# Fitting a minibinder to a HIRAN domain

A protein surface that mixes hydrophobic strands with polar loops poses a double problem: a binder has to cover the greasy side chains while offering partners to the polar groups it takes out of water. Here the surface belongs to a HIRAN domain-containing protein from Eubacteriales, and the binder is a helical miniprotein of 92 residues. All structures and binding effects below are computed, not measured in a laboratory.

Target sequence: MKEKYITIVGFNHYYGVTPFKIGKKIKCVKEPNNPYDGEAIKATMKQIGTIGYVANSPYTVATGTKSAGGIAHKVKKKFTVEVMFITRSKVICKVIDGFKEKKEVELVEKEAGISRECEVVK

Starting binder: NEIKKRLEEMYKFLKEFAELFEKVVGSEEEAMDMIENLKKDIKSDEQFVALIKALVKVLKEKVSEEKLQEFLNALKEFAKKNGLEEKLKDVI

Co-folded model of the target and the binder:
């Protein structure tokens, strides 16, 4: 439940599986202006750029992982994943950093319990 | 050496469950690719533990409770034989 996984695909259009090694940390960046998919999230690696994309189709998303659209609301624009499993067509990764702030949840909890200090006027 | 032998035992263990992994990755060939890449890349118990946690998480979403329990029971025995029980307690 706390752990979120994603699938990276499309890497054969870039460098193949070579950049992916189990345990490697990969930076993911949302591409809202992508002309083919407004939910697109690219996978990048320092010095070589784009290495694949987070899967966003039921035909490419590995079971038990979130699609790009399914993870978007849980992560910041940039987030970090760690490579867990590699196949010829799919790289399954764990999201390890870049989750949206827990402060939003904590703020709602404090307001429901009536904060004892007054908060900012707004 | 001991870590190399343990990793080989891990490979054999995962290979017995390739049919379960097929449901996650989409085909038998993809499941075998996954397992072969684990063999190539895993160098430590910590990497193995992280991978098993991830595997159990994704398997829960697709396989029957019966098949998942079969895998977890086998994992428990593997963990006992290889001194990994404490590291895998959250999974088992």
């Amino acid at each position: 439940m706390k752990e979120k996984y994603i699938t990276i695909v499309g890497f054969n259009h870039y460098y193949g599986v070579t950049p992916f090694k189990i345990g490697k940390k990969i930076k993911c960046v949302k591409e809202p202006n992508n002309p083919y998919d407004g939910e697109a999230i690219k996978a990048t690696m320092k010095q070589i750029g784009t290495i694949g994309y987070v899967a966003n189709s039921p035909y490419t998303v590995a079971t038990g992982t979130k699609s790009a659209g399914g993870i978007a609301h849980k992560v910041k624009k940039k987030f970090t994943v760690e490579v867990m499993f590699i196949t010829r067509s799919k790289v399954i990764c764990k999201v390890i950093d870049g989750f949206k702030e827990k402060k939003e949840v904590e703020l709602v909890e404090k307001e429901a319990g009536i904060s004892r200090e007054c908060e900012v006027v707004k | 050496n001991e870590i190399k032998k343990r990793l080989e035992e891990m490979y054999k263990f995962l290979k017995e469950f390739a049919e379960l992994f097929e449901k996650v990755v989409g085909s038998e060939e993809e499941a075998m690719d996954m397992i072969e890449n684990l063999k190539k890349d895993i160098k430590s118990d910590e990497q193995f533990v992280a991978l098993i946690k991830a595997l159990v998480k994704v398997l829960k979403e697709k396989v029957s409770e019966e098949k998942l329990q079969e895998f977890l029971n086998a994992l428990k025995e593997f963990a006992k034989k290889n001194g990994l029980e404490e590291k895998l307690k959250d999974v088992i």

The binder's first helix meets target loop residues Thr63 and Thr87. Its second runs along the target from Phe85 to Ser89 and reaches Ile22. Its third covers target strand residues Tyr5, Met84 and Phe85, then extends to Thr63 and Gly64.

Each candidate is made from, and compared with, the best design so far, called the template.

## Around the target's Thr87 and Phe85

True or false: Glu30Ser makes the design a weaker binder? True, its predicted binding is far weaker.

In the template, Glu30 on the second helix lies against target Thr87 and hydrogen-bonds to both Thr87 and Ser89. With serine, the binder cannot be placed reliably on the target. A short, neutral side chain probably cannot replace a carboxylate as partner to this hydroxyl-bearing loop.

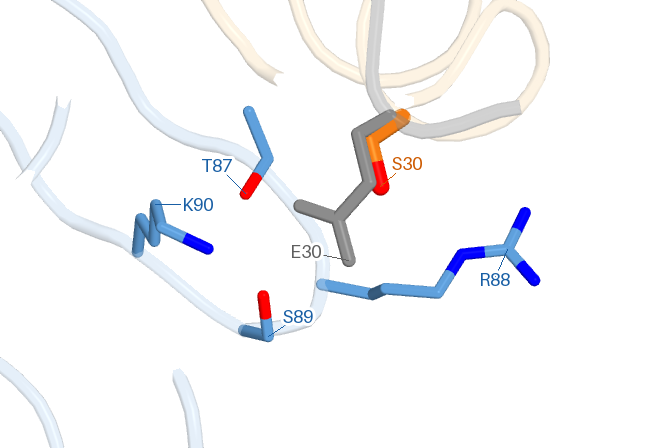
Glu30Ser, laid onto the template's pose near target Thr87, Arg88, Ser89 and Lys90, with the old side chain gray, the new one orange and target residues blue. Dashes in these pictures mark polar contacts in a single prediction; the description keeps to bonds found in a majority of the models.

In which direction do Glu30Thr and Lys62Thr together push binding? Steeply downward, according to the prediction.

This candidate replaces the same carboxylate, along with the third-helix lysine that rests on target Thr63. Its bound position is too uncertain to show new contacts. Losing the acid may again be responsible, but the two edits cannot be separated.

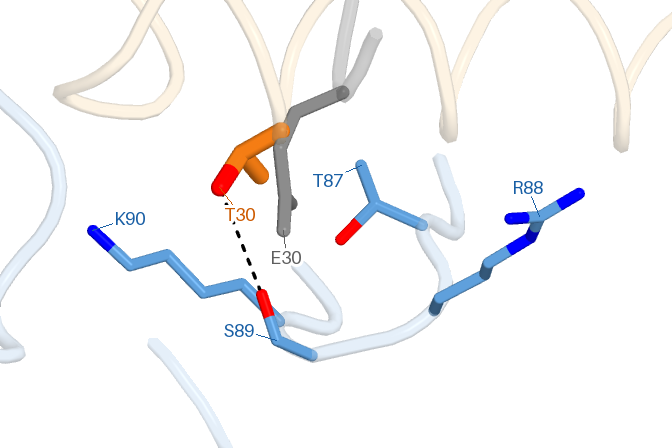
Glu30Thr beside target Thr87, Arg88, Ser89 and Lys90.

Would ordering Leu55Trp with Glu61Thr give you a better binder than the template? No, a far worse one is predicted.

On the third helix, Leu55 touches target Phe85 and Glu61 lies against target Gly64. No dependable arrangement of the complex emerges after the edits. Tryptophan may crowd the phenyl ring, and threonine suits a helix less well than glutamate, so either could contribute.

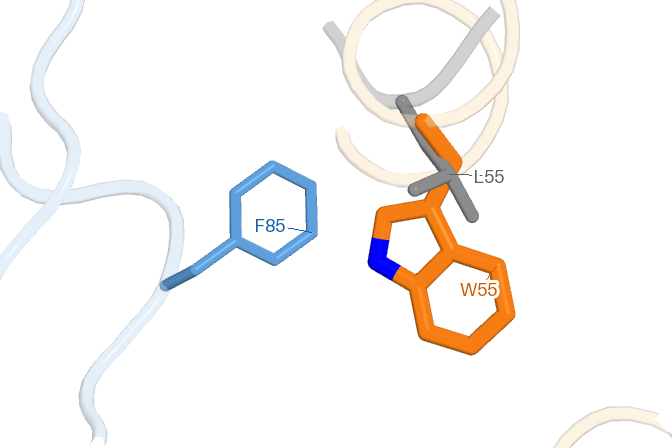
Leu55Trp next to target Phe85.

## The Thr63 loop and the binder's periphery

Can you predict which way Val25Leu with Lys62Arg shifts affinity? Downward; affinity is expected to drop.

Binder Val25, on the first helix, contacts target Thr87, while Lys62 contacts target Thr63. Both edits keep the chemical character and add bulk. Space may be limited at either spot, but without a trustworthy model of the complex, contacts cannot settle the cause.

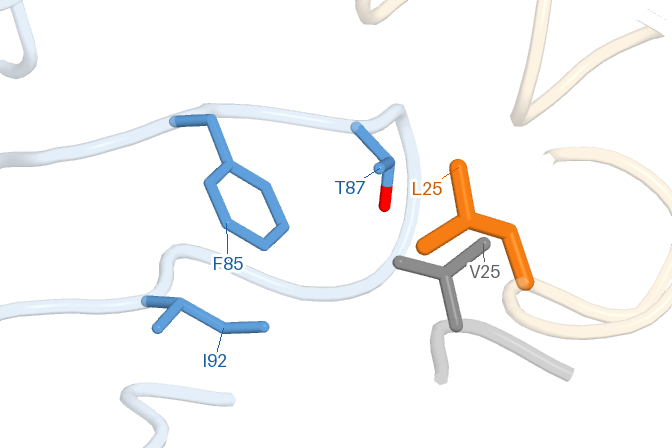
Val25Leu with target Phe85, Thr87 and Ile92.

True or false: Lys62Ala weakens binding? False, the modelled binding becomes far stronger.

Alanine sits against target Thr63 just as lysine does, so the contacts alone do not explain the gain. Plausibly, a methyl group supplies the useful packing without confining a long, charged chain beside the loop, and alanine also favors a helix. This candidate becomes the template.

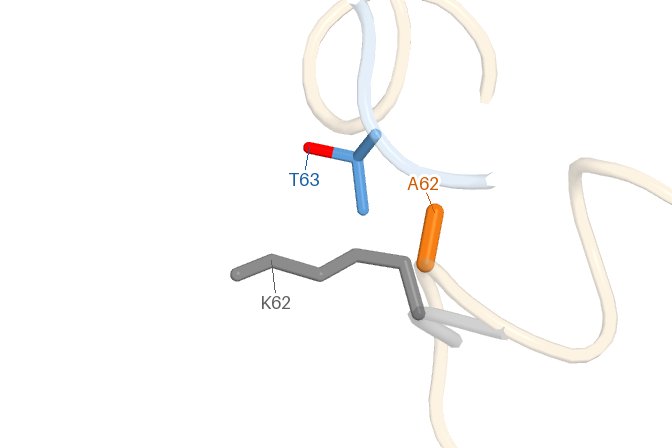
Lys62Ala beside target Thr63.

In which direction does Ile42Val push binding? Nowhere much; predicted binding stays about level.

Position 42 lies in a binder loop, and neither residue keeps up any contact with the target. Trimming a carbon there probably leaves the interface alone. The template keeps isoleucine.

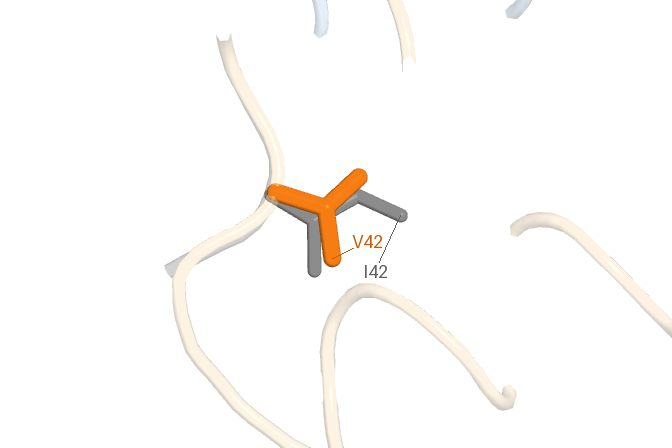
Ile42Val, with no target residue close enough to be drawn.

## The Arg88 and Gly64 loops

Would ordering Glu30Asp give you a better binder? No, a roughly equivalent one is predicted.

Aspartate retains the hydrogen bonds to target Thr87 and Ser89 and still rests against Thr87. Elsewhere, binder Leu38 loses touch with target Ile22. Set beside the serine result, this suggests that the carboxylate matters more than its exact reach. Glu30 stays in the template.

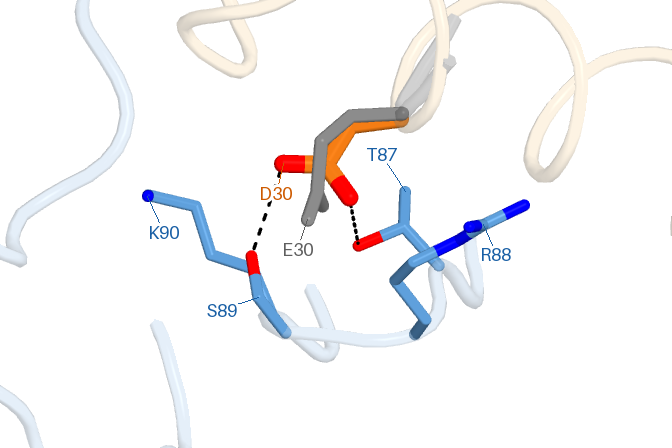
Glu30Asp facing target Thr87, Arg88, Ser89 and Lys90.

Which way would you expect Val58Ile to shift affinity? Upward; the computed affinity rises.

In the current template, Val58 on the third helix touches only target Gly64. Isoleucine keeps that contact and also reaches target Tyr5 and Phe85. Its extra carbon probably fills hydrophobic space between the loop and the aromatic rings. Ile58 joins Ala62 in the template.

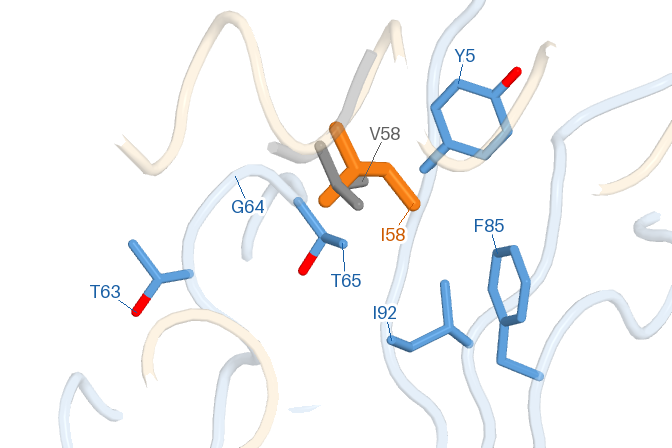
Val58Ile among target Tyr5, Gly64, Phe85 and Ile92.

True or false: Val24Ala with Glu61Arg makes a weaker binder? True, and the predicted loss is large.

Binder position 24 keeps its backbone-to-backbone hydrogen bond with target Thr63, and position 61 still lies against target Gly64, but binder Ile58 loses its contact with that glycine. The smaller alanine might loosen local packing, or arginine might be unwelcome near target Lys2. Neither edit is tested alone, and neither is kept.

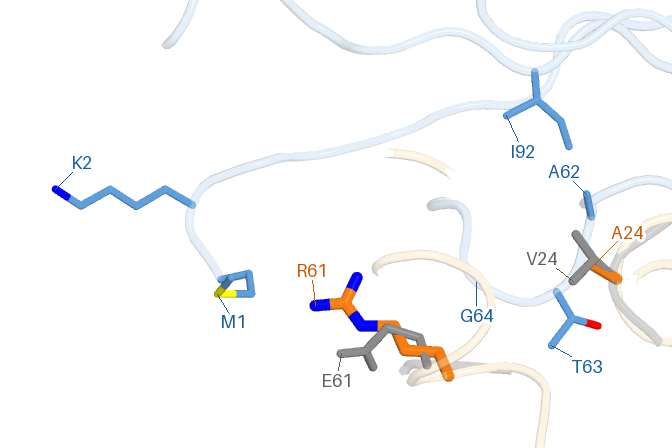
Val24Ala and Glu61Arg near target Lys2, Thr63, Gly64 and Ile92.

Where does Asp33Pro push binding? Sharply downward in the prediction.

Asp33, on the second helix, nestles against target Thr87 and Arg88, forming a salt bridge with the arginine and a hydrogen bond to its backbone. Proline only grazes target Ile86 and Arg88. Binder Glu29 picks up a salt bridge to Arg88, and Glu30 a hydrogen bond to its backbone, apparently without making up the loss. Proline also lacks a backbone NH and may distort the helix. Asp33 stays.

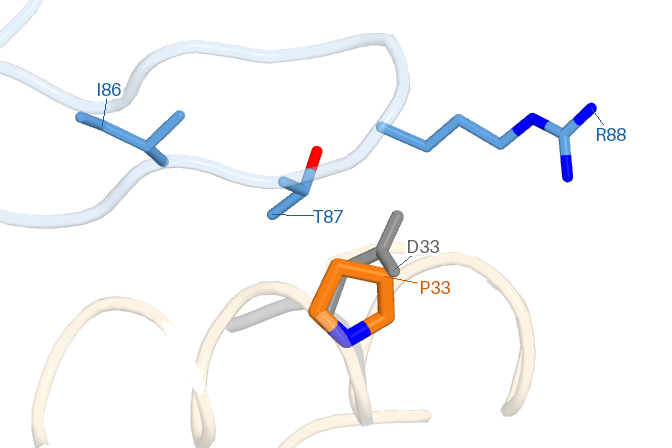
Asp33Pro opposite target Ile86, Thr87 and Arg88.

Would Ala62Gly be a better binder to order? No, it is predicted to be worse.

The binder's Ala62 rests on target Thr63, whereas glycine merely brushes Thr63 and Gly64. Removing the methyl group likely costs both packing and helix stability, so smaller is not always better at this position. The template retains alanine.

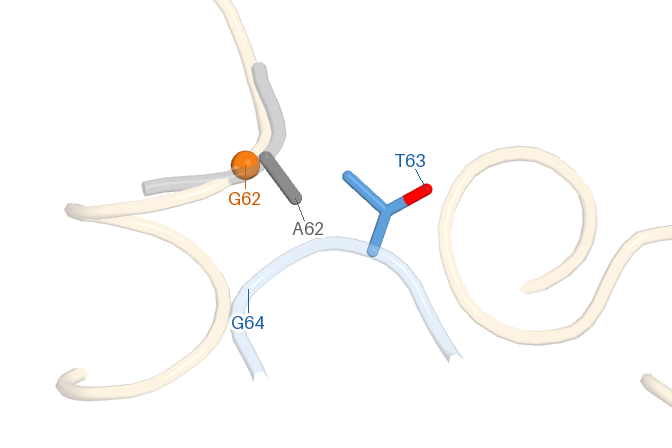
Ala62Gly beside target Thr63 and Gly64.

## The strand surface and the second helix

What shift in affinity would you predict for Leu55Val with Ile58Phe? A downward one; modelled affinity falls.

Valine still touches target Phe85. Phenylalanine keeps target Tyr5 and Phe85 but exchanges Gly64 for Thr65 and Ile92. Meanwhile, binder Glu61 gains contact with target Lys2 and Tyr5, and binder Leu51 loses target Ile22, Met84 and Phe85. Together the edits may tilt the third helix, lifting Leu51 off its hydrophobic patch. Neither is carried forward.

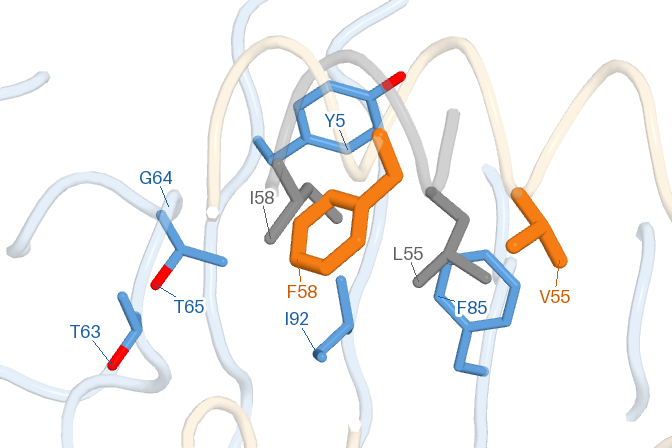
Ile58Phe and Leu55Val with target Tyr5, Gly64, Thr65, Phe85 and Ile92.

True or false: Glu28Pro weakens the binder? False; its predicted binding hardly shifts.

Neither residue has a lasting contact with the target. Position 28 lies near the start of the second helix, where proline is generally easier to accommodate, which may further explain the contrast with position 33. The template is unchanged.

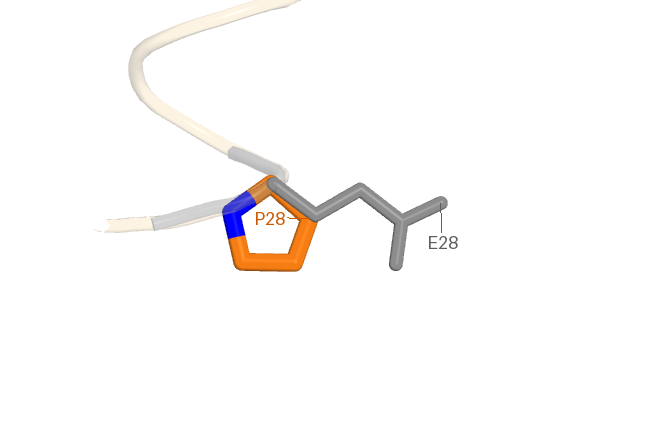
Glu28Pro, with no target residue near enough to appear.

In which direction does Asn37Gln move binding? Neither way; it stays about put in the prediction.

Binder Asn37 lies against target Ile86 and hydrogen-bonds to its backbone. The longer glutamine keeps the packing but loses the bond. That bond may be worth little overall, since water can satisfy the same groups. Asn37 remains.

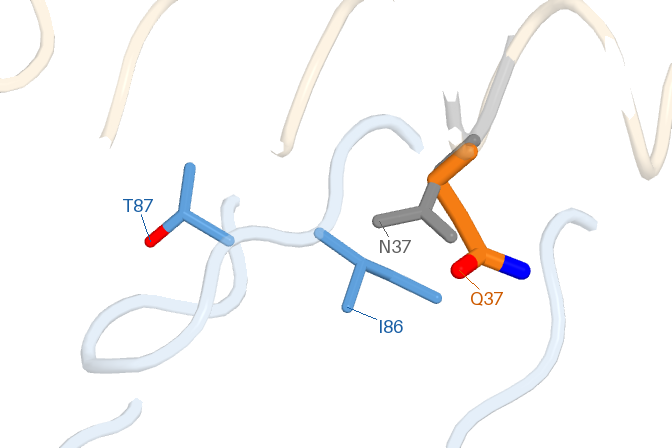
Asn37Gln alongside target Ile86 and Thr87.

## Around the target's Tyr5

Would ordering Ile58Leu improve on what you have? No, the expected binding is about the same.

Leucine preserves the contacts with target Tyr5, Gly64 and Phe85 and adds Ile92. Binder Lys57 gains contact with target Met1 and a hydrogen bond to the backbone of target Glu3, while binder Glu30 slips away from target Arg88. Either isomer seems to fill the space adequately, and added contacts need not bring a gain. Ile58 stays.

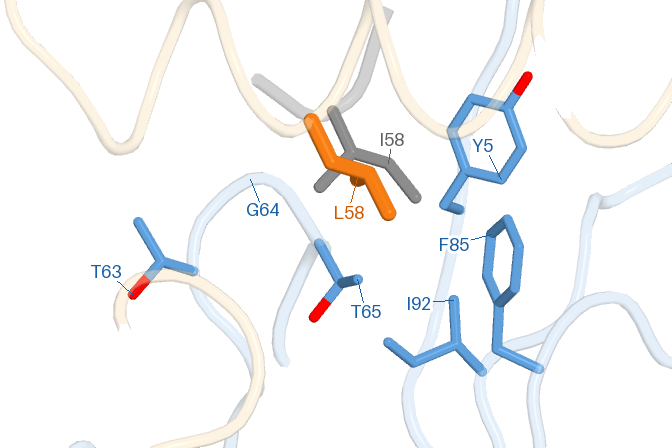
Ile58Leu among target Tyr5, Gly64, Phe85 and Ile92.

Can you predict how Asp41Ser with Ala54Glu shifts affinity? Upward; affinity is expected to rise.

Serine touches target Ile22, as aspartate does in the template. On the third helix, Glu54 keeps alanine's contacts with target Tyr5, Met84 and Phe85, adds a hydrogen bond to Tyr5, and reaches target Lys94 to form a salt bridge. Binder Lys57 now also sits close to Lys94, a possible repulsion.

Glutamate plausibly suits this spot because its carbon stem covers hydrophobic surface while its tip finds polar partners. Still, the gain belongs to the pair, as neither edit is tried alone. Both enter the template.

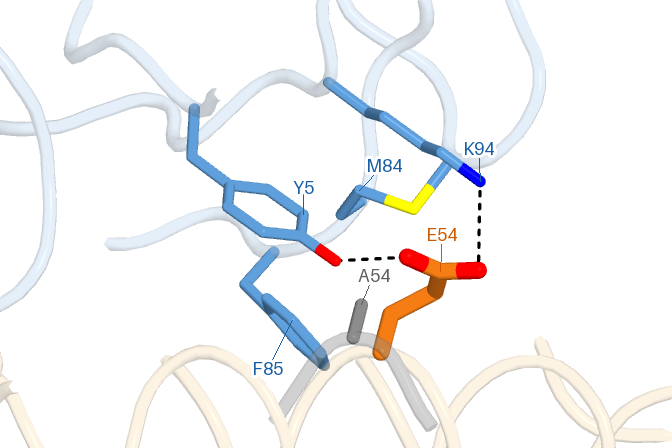
Ala54Glu with target Tyr5, Met84, Phe85 and Lys94.

## The whole interface

The best design overall carries Asp41Ser, Ala54Glu, Val58Ile and Lys62Ala. It is predicted to bind far better than the start, and its interface is modelled with confidence.

Final binder: NEIKKRLEEMYKFLKEFAELFEKVVGSEEEAMDMIENLKKSIKSDEQFVALIKELVKILKEAVSEEKLQEFLNALKEFAKKNGLEEKLKDVI

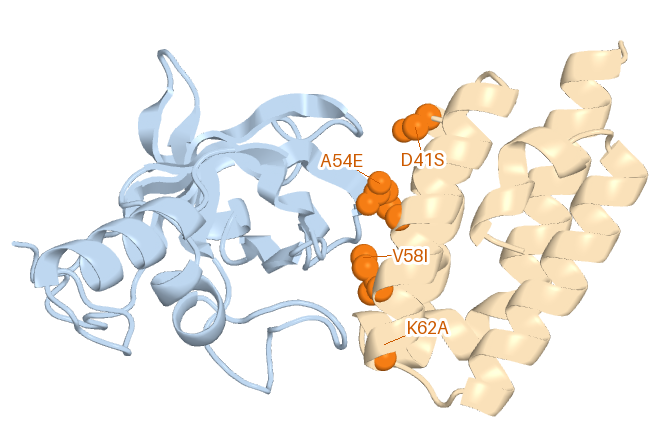
The final complex, with the target pale blue, the binder pale orange and side chains that differ from the start as orange spheres.

At the target loop from Thr87 to Ser89, the predictions favor acidic partners: glutamate or aspartate at binder position 30, and aspartate at 33. Over the strands they favor an aliphatic layer, with isoleucine or leucine at 58 joining binder Met34, Leu38, Leu51 and Leu55 around target Phe85. Beside target Thr63, which the first helix holds through backbone hydrogen bonds, they prefer alanine at binder position 62 to lysine or glycine. They also favor glutamate at 54, facing target Tyr5 and Lys94, in combination with serine at 41.

Binder positions 28, 37 and 42 tolerate the edits tried. The predictions argue against removing the carboxylate at 30 or placing proline at 33. With less certainty about the individual causes, they also disfavor the paired edits that resize Val24, Val25 or Leu55, replace Glu61, or put an aromatic ring at 58.